Side-chain changes in a minibinder against ribosomal protein uL6

The binder covered a surface of large ribosomal subunit protein uL6 formed by an alanine- and leucine-bearing helix, adjacent strands carrying tyrosines, and a rim of polar and charged residues. Nothing was assayed: all structures and effects on binding were computed.

Target sequence: MRVLQKTESVPIPEGVKVHVNGKRVEVEGPLGKVEKDFSHARRISIRVEGNSVVVETFHATKKDYALVGTIASIINNMIIGVTKGYRYKLKIVYAHFPMSLKVEKDKIIIENFLGERGKRIAGIMPGAKVKIEKDDVIVEGIDLDAVAQTAANIHLATHLRGKRALSPHGREGTGPGILDGIYLYAIEHLK

Starting binder sequence: MRFKSVEEALNHPAFKEMSKVLVEFLKKAFEILQNGFDEEEFIKAWDEYIEKEEKIEDKYMNQ

Here is the predicted structure of the unmutated complex.
Amino acid sequence: MRVLQKTESVPIPEGVKVHVNGKRVEVEGPLGKVEKDFSHARRISIRVEGNSVVVETFHATKKDYALVGTIASIINNMIIGVTKGYRYKLKIVYAHFPMSLKVEKDKIIIENFLGERGKRIAGIMPGAKVKIEKDDVIVEGIDLDAVAQTAANIHLATHLRGKRALSPHGREGTGPGILDGIYLYAIEHLK
Amino acid sequence: MRFKSVEEALNHPAFKEMSKVLVEFLKKAFEILQNGFDEEEFIKAWDEYIEKEEKIEDKYMNQ
């Protein structure tokens, strides 16, 4: 039996306005406004019905079935973003070589990682903000994609190729490893 | 083999693949938090990320 129809509803909470024009979705709440364009989802319809955003397809291939759920999840994340926001906290960890981090408009410059003379760079996505407080790197904003990608860029900027003996969850049998890096330690909302 | 520049390293296929799987985990972490944090679910998601990351490293180790 084939499923030809898939429908998902995302409730719109009080204080949030959702505007849909074709496949462009704009979500506005107390913390600001975010928008996304779903034009790539050709067989998916998006509309506001009452107090919900309805994501639907009547030609549910396997791909379309999955895409309805994905788009509904993204819209829910936009709603959470404009009401609560997103924050990742990372910890600067070193044994012998204190890292120096400098925040510029569109990037973070990391110096002295493991005593390296070169610099490591992490891009800051539009819509994300980065704060350095002692050994804490705080990435926050209302756009989950921008904030998550920025946090990933920072972590990966000091990623060591090859084996790791000691990770946050440990790996047996690799021997002593290098712990130096910038690691996620907390996730939280702005509000 | 060392990369010739920071820009070359950031555009390497391995970095793009690692970035993708890490972002998936970071978004999943918020989903777990929002649904009533379950430590077992979080550890499982973390282990899945690590497994993918290691496969990517193995794929590109000799390039």

The 63-residue binder lay against this surface mainly through its second helix. Each trial applied several changes together to the incumbent, the best design up to that point.

Carrying V23T+L26Y+E54Y, the binder of trial 1 was predicted to bind far worse than the starting design. Thr23 and Tyr26 kept their predecessors' contacts and Tyr54 made no lasting one, but the binder shifted, its Ser19 hydrogen bond moving from target Gln149 to Asn153. Tyrosine may have been too large for the site beside target Ala148, Ala151 and Ala152.

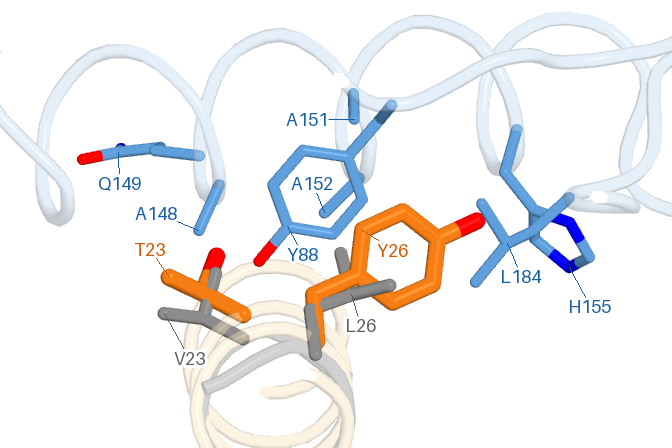
L26Y and V23T near target Tyr88, Ala148 and Gln149, with old side chains gray, new ones orange and target residues blue. Each close-up shows one of several predicted models, with close polar atoms joined by dashes; a bond that most other predictions lack is treated as absent in the text.

In trial 2, F15Y+F30M+E53N favoured the modelled interaction and gave the new incumbent. Tyr15 still rested on target Leu156, while Asn53 lost glutamate's hydrogen bond to target His159. Met30 kept target Tyr86, Tyr88 and His189, gave up Arg87, Ile187 and Glu188, and reached Leu144. Flexible methionine may have fitted better than a rigid ring, although no change was isolated.

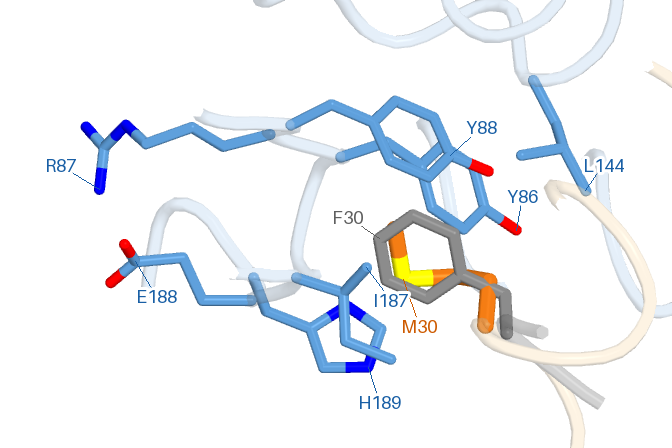
F30M among target Tyr86, Tyr88, Leu144 and His189.

With M1A+L22R+K27E swapped in, trial 3 produced a far weaker predicted binder. It could not be placed reliably. Leu22 had covered target Ala152, His155 and Leu156, and Lys27 had formed a salt bridge with target Asp145, so a buried charge and repulsion between acids were both plausible causes.

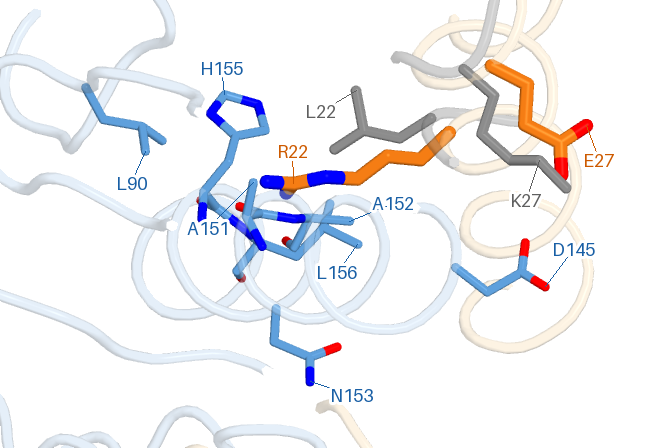
L22R and K27E overlaid on the incumbent's pose, near target Asp145, Ala152 and Leu156.

L22K+A29V+L33M, in trial 4, left the binder much weaker by prediction. No dependable binding arrangement emerged. Ala29 and Leu33 had bordered target Ile187, but the likelier problem was a charged Lys22 facing the largely nonpolar patch around target Leu156.

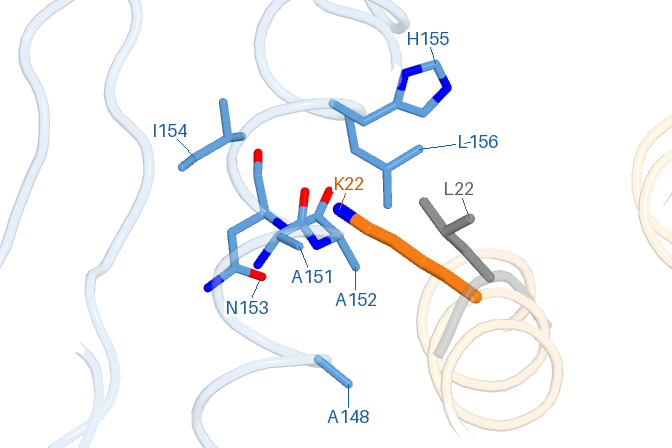
L22K overlaid on the incumbent's pose, near target Ala152, His155 and Leu156.

Trial 5 introduced M18L+E57M+M61E, and computed affinity was about the same, so the incumbent stayed. Leu18 only grazed target His159, on which Met18 had rested. Position 57 exchanged its hydrogen bond to that histidine for packing against target Leu166 and Ser167, and Glu61 brushed the serine. Gains and losses may have cancelled.

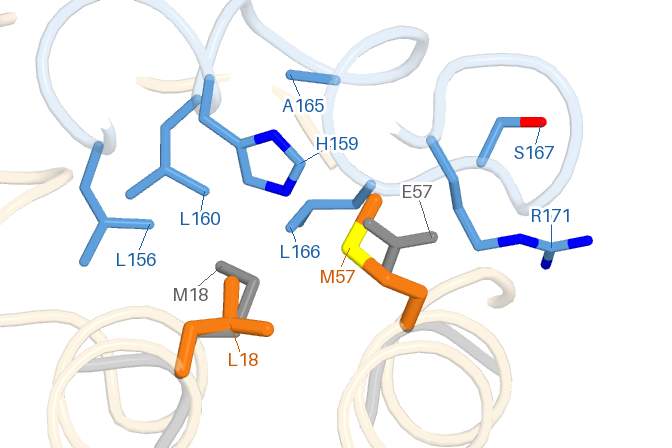
E57M and M18L near target His159, Leu166 and Ser167.

In trial 6, Y15M+Q34E+M61A made little difference to predicted binding and was not retained. Met15 reached target His159 as well as Leu156. Glu34 stayed against target Ile80, adding a salt bridge to Lys84 and a hydrogen bond to His189. Such polar pairs may barely have repaid the cost of displacing water.

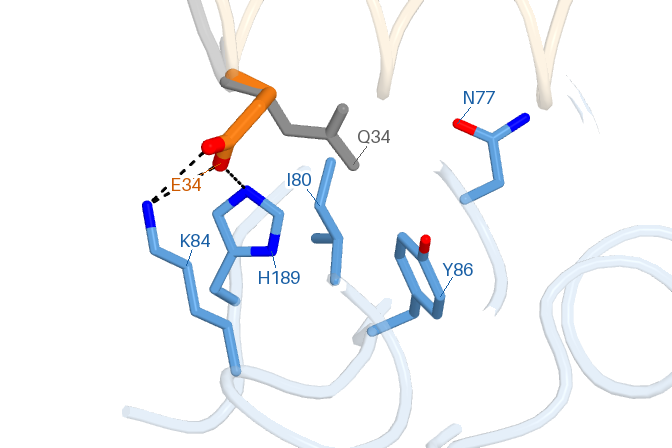
Q34E near target Ile80, Lys84 and His189.

Carrying Y15F+L33F+E57V, the binder of trial 7 was expected to bind worse than the incumbent. Phe15 kept target Leu156, and Phe33 kept target Ile187, Glu188 and His189. Val57, on the third helix, lost the hydrogen bond to target His159, but trial 5 had tolerated that loss alongside new packing, so its role was uncertain.

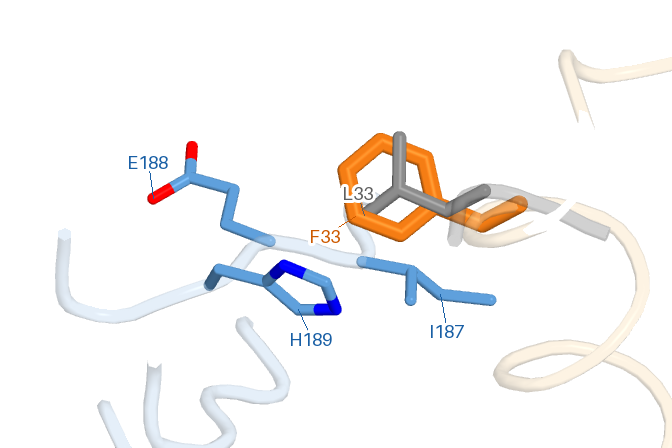
L33F beside target Ile187, Glu188 and His189.

Under K27N+L33M+E57D, in trial 8, the modelled interaction was strongly disfavoured. The binder's position became uncertain. Neutral Asn27 could not preserve the salt bridge to target Asp145, and the shorter Asp57 may not have reached target His159. Met33 also replaced a leucine that had lain against target Ile187.

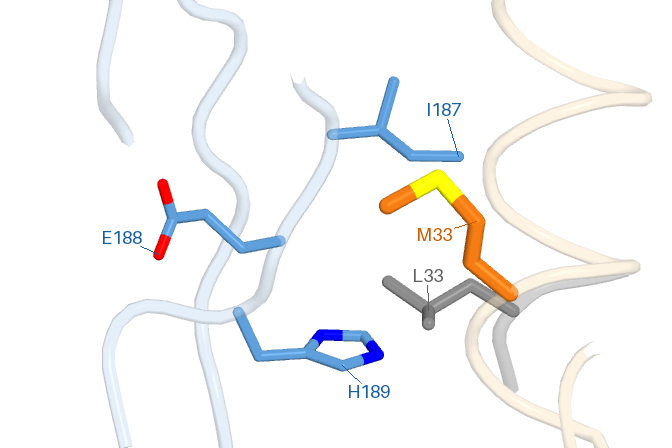
L33M overlaid on the incumbent's pose, beside target Ile187, Glu188 and His189.

Swapping in L33F+Y49M+D58K gave a weaker predicted binder in trial 9. Phe33 kept leucine's partners, Met49 lost a faint contact with target His155, and position 58 remained free of the target. The contacts explained little, although the similar result in trial 7 suggested that a ring at position 33 fitted less well.

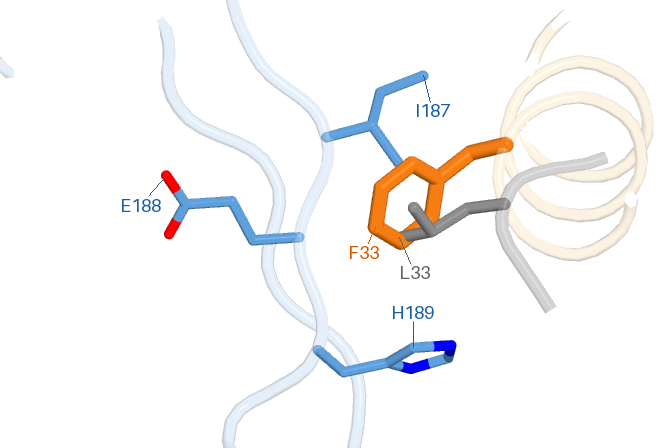
L33F against target Ile187, Glu188 and His189.

L26F+K27Y+M30E, in trial 10, left the binder far weaker in the prediction. It shifted on the target, and Phe26 lost the backbone hydrogen bond with target Tyr88. Tyr27 replaced the salt bridge to target Asp145 with a hydrogen bond. Glu30 hydrogen-bonded to target Tyr88 and His189, but probably paid for holding a charge against Tyr86 and Leu144.

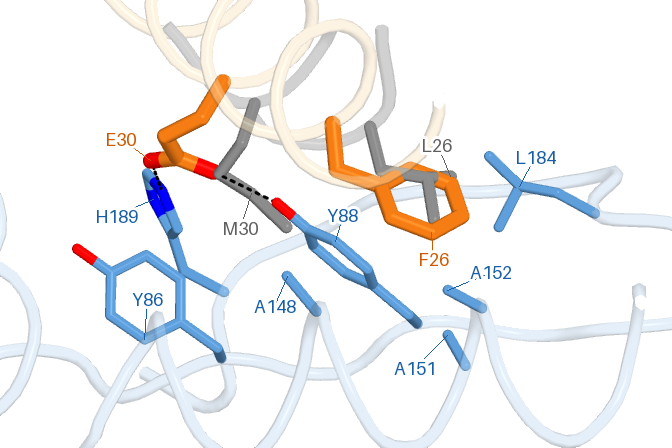
M30E and L26F near target Tyr86, Tyr88, Ala148 and His189.

Trial 11 introduced R2K+L22G+E31S, and computed affinity fell sharply. No credible complex was obtained. Gly22 removed the side chain covering target Ala152, His155 and Leu156 and may have loosened the binder's helix. Ser31 may also have been too short to keep glutamate's hydrogen bond to target Asn77.

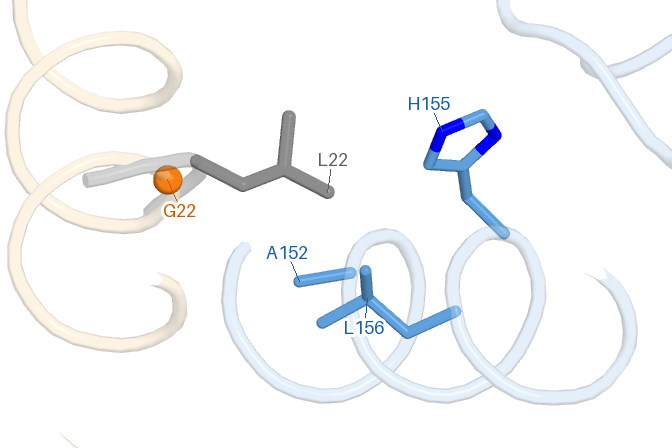
L22G overlaid on the incumbent's pose, near target Ala152, His155 and Leu156.

In trial 12, M1L+Y15L+K27Y made predicted binding far worse. The binding mode was unresolved. Met1 had only brushed target Lys163, whereas Tyr15 had rested on Leu156 of the target. Lys27 had supplied both a hydrocarbon stem against target Leu144 and a charge for Asp145, making its replacement a likely contributor.

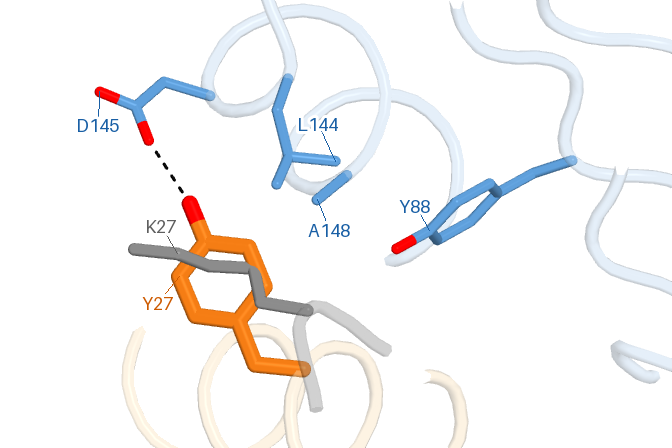
K27Y near target Leu144, Asp145 and Ala148.

Carrying M1K+V23I+Q34I, the binder of trial 13 was predicted to bind far worse than the incumbent. Its placement was unreliable. Val23 had sat against target Ala148 and Gln149, perhaps without room for another carbon, and Gln34 had met target Ile80 and His189. These contacts did not clearly explain so large a loss.

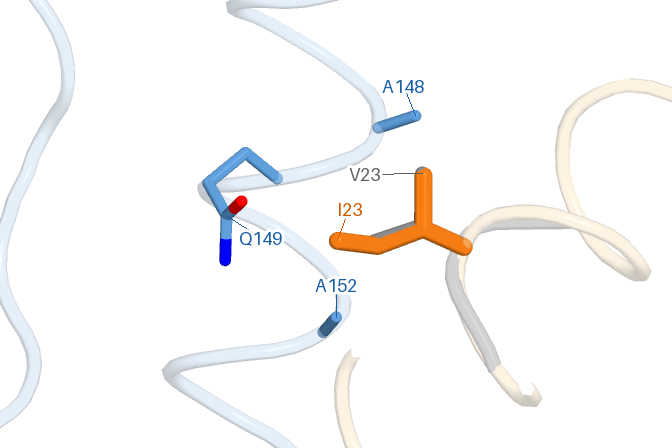
V23I near target Ala148, Gln149 and Ala152.

Under M1S+M18F+S19P, in trial 14, the computed interaction was heavily disfavoured. No well-defined complex resulted. Met18 had leaned on target His159, and Ser19 had hydrogen-bonded to target Gln149. Proline lacks both that hydroxyl and a backbone amide hydrogen, so it probably disturbed the main binding helix.

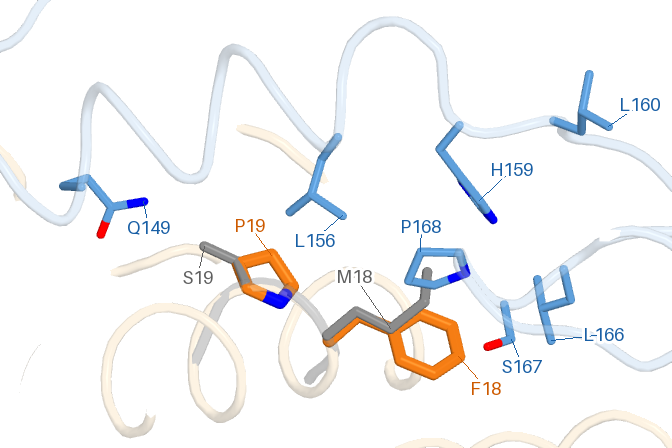
M18F and S19P near target Gln149, Leu156 and His159.

With L22A+F25Y+M61A swapped in, trial 15 yielded a much weaker predicted binder. Its position could not be established. Phe25 had only skimmed target Leu184 and Met61 had no regular partner, which pointed to Ala22 being too small to cover the patch at target Leu156.

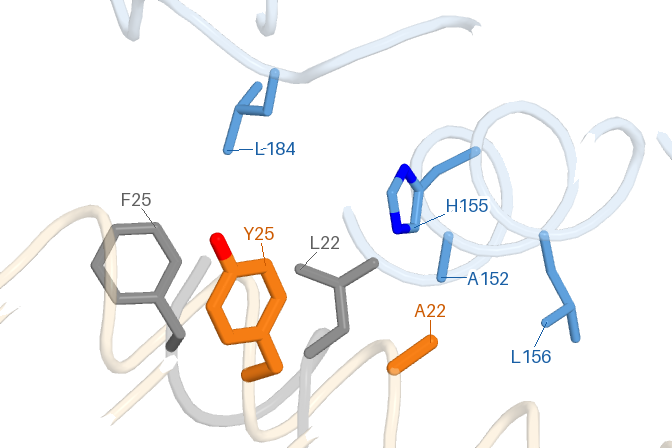
L22A and F25Y near target Ala152, Leu156 and Leu184.

F3W+L10Q+M61E, in trial 16, left the binder stronger by prediction and was carried forward. Unlike Leu10, Gln10 engaged the target from the first helix, hydrogen-bonding to the backbone of Ile121. Positions 3 and 61 made no lasting contact before or after, but binder His12 and Gln63 now met target Arg161. The wider footprint may have produced the gain, though no single change could be credited.

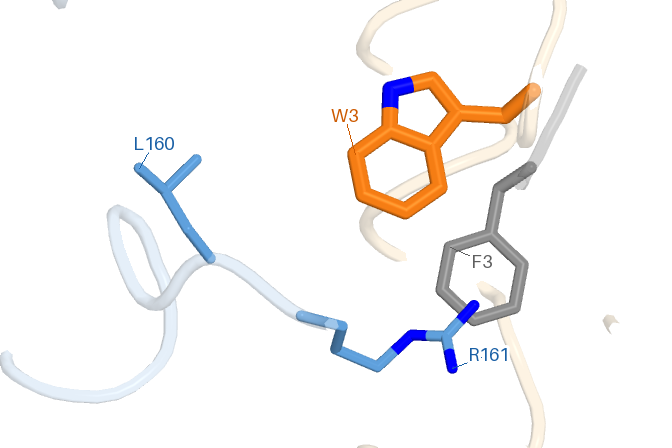
F3W with target Leu160 and Arg161.

Trial 17 introduced V6D+S19P+M30E, and expected affinity worsened greatly. The binder had no trustworthy placement. Val6 had lain against target Arg120, Ser19 had bonded to target Gln149, and Met30 had nestled among target Tyr86, Tyr88 and Leu144. A helix-breaking proline and a partly buried acid were again plausible causes.

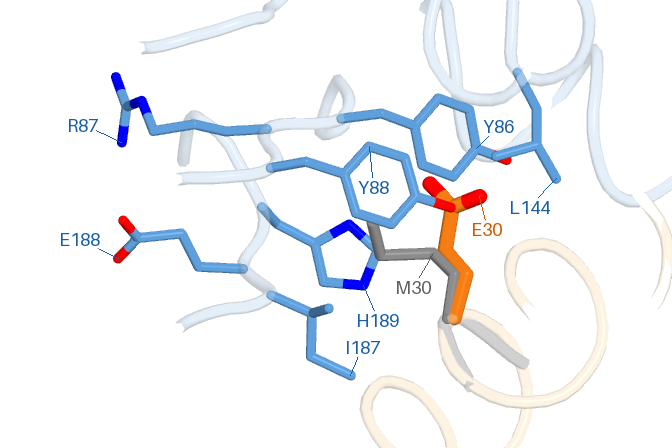
M30E overlaid on the incumbent's pose, among target Tyr86, Tyr88 and Leu144.

The best design was that of trial 16, combining F15Y+F30M+E53N with F3W+L10Q+M61E. It was predicted to bind far better than the starting design, with a confidently modelled interface.

Final binder sequence: MRWKSVEEAQNHPAYKEMSKVLVEFLKKAMEILQNGFDEEEFIKAWDEYIEKNEKIEDKYENQ

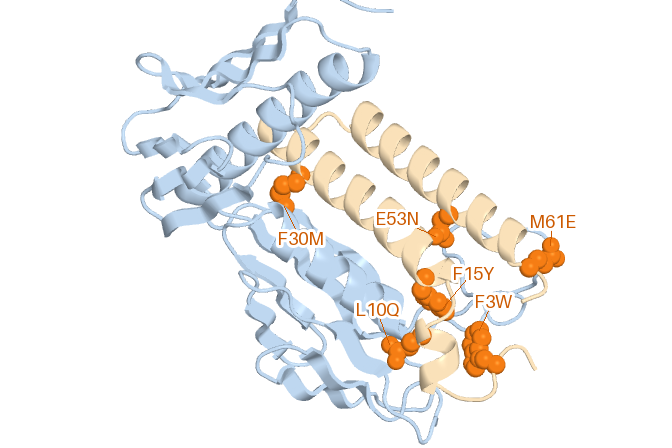
The final complex, with the target pale blue, the binder pale orange and side chains that differ from the start as orange spheres.

Overall, the predictions favoured an unbroken second helix with aliphatic side chains at its centre: Leu22 on target Ala152 and Leu156, Val23 and Leu26 around target Ala148, Met30 beside target Tyr86 and Tyr88, and Leu33 on target Ile187. Around these they favoured a positive Lys27 opposite target Asp145, and hydrogen bonds from binder Ser19 to target Gln149 and from binder Gln10 to the target's Ile121 backbone. Binder positions 15, 18, 34 and 57 tolerated some substitutions. Although changes were only tested in groups, the predictions argued against charged or very small residues at binder position 22, aromatic rings at 26 or 33, loss of the positive charge at 27, an acid at 30 and proline at 19.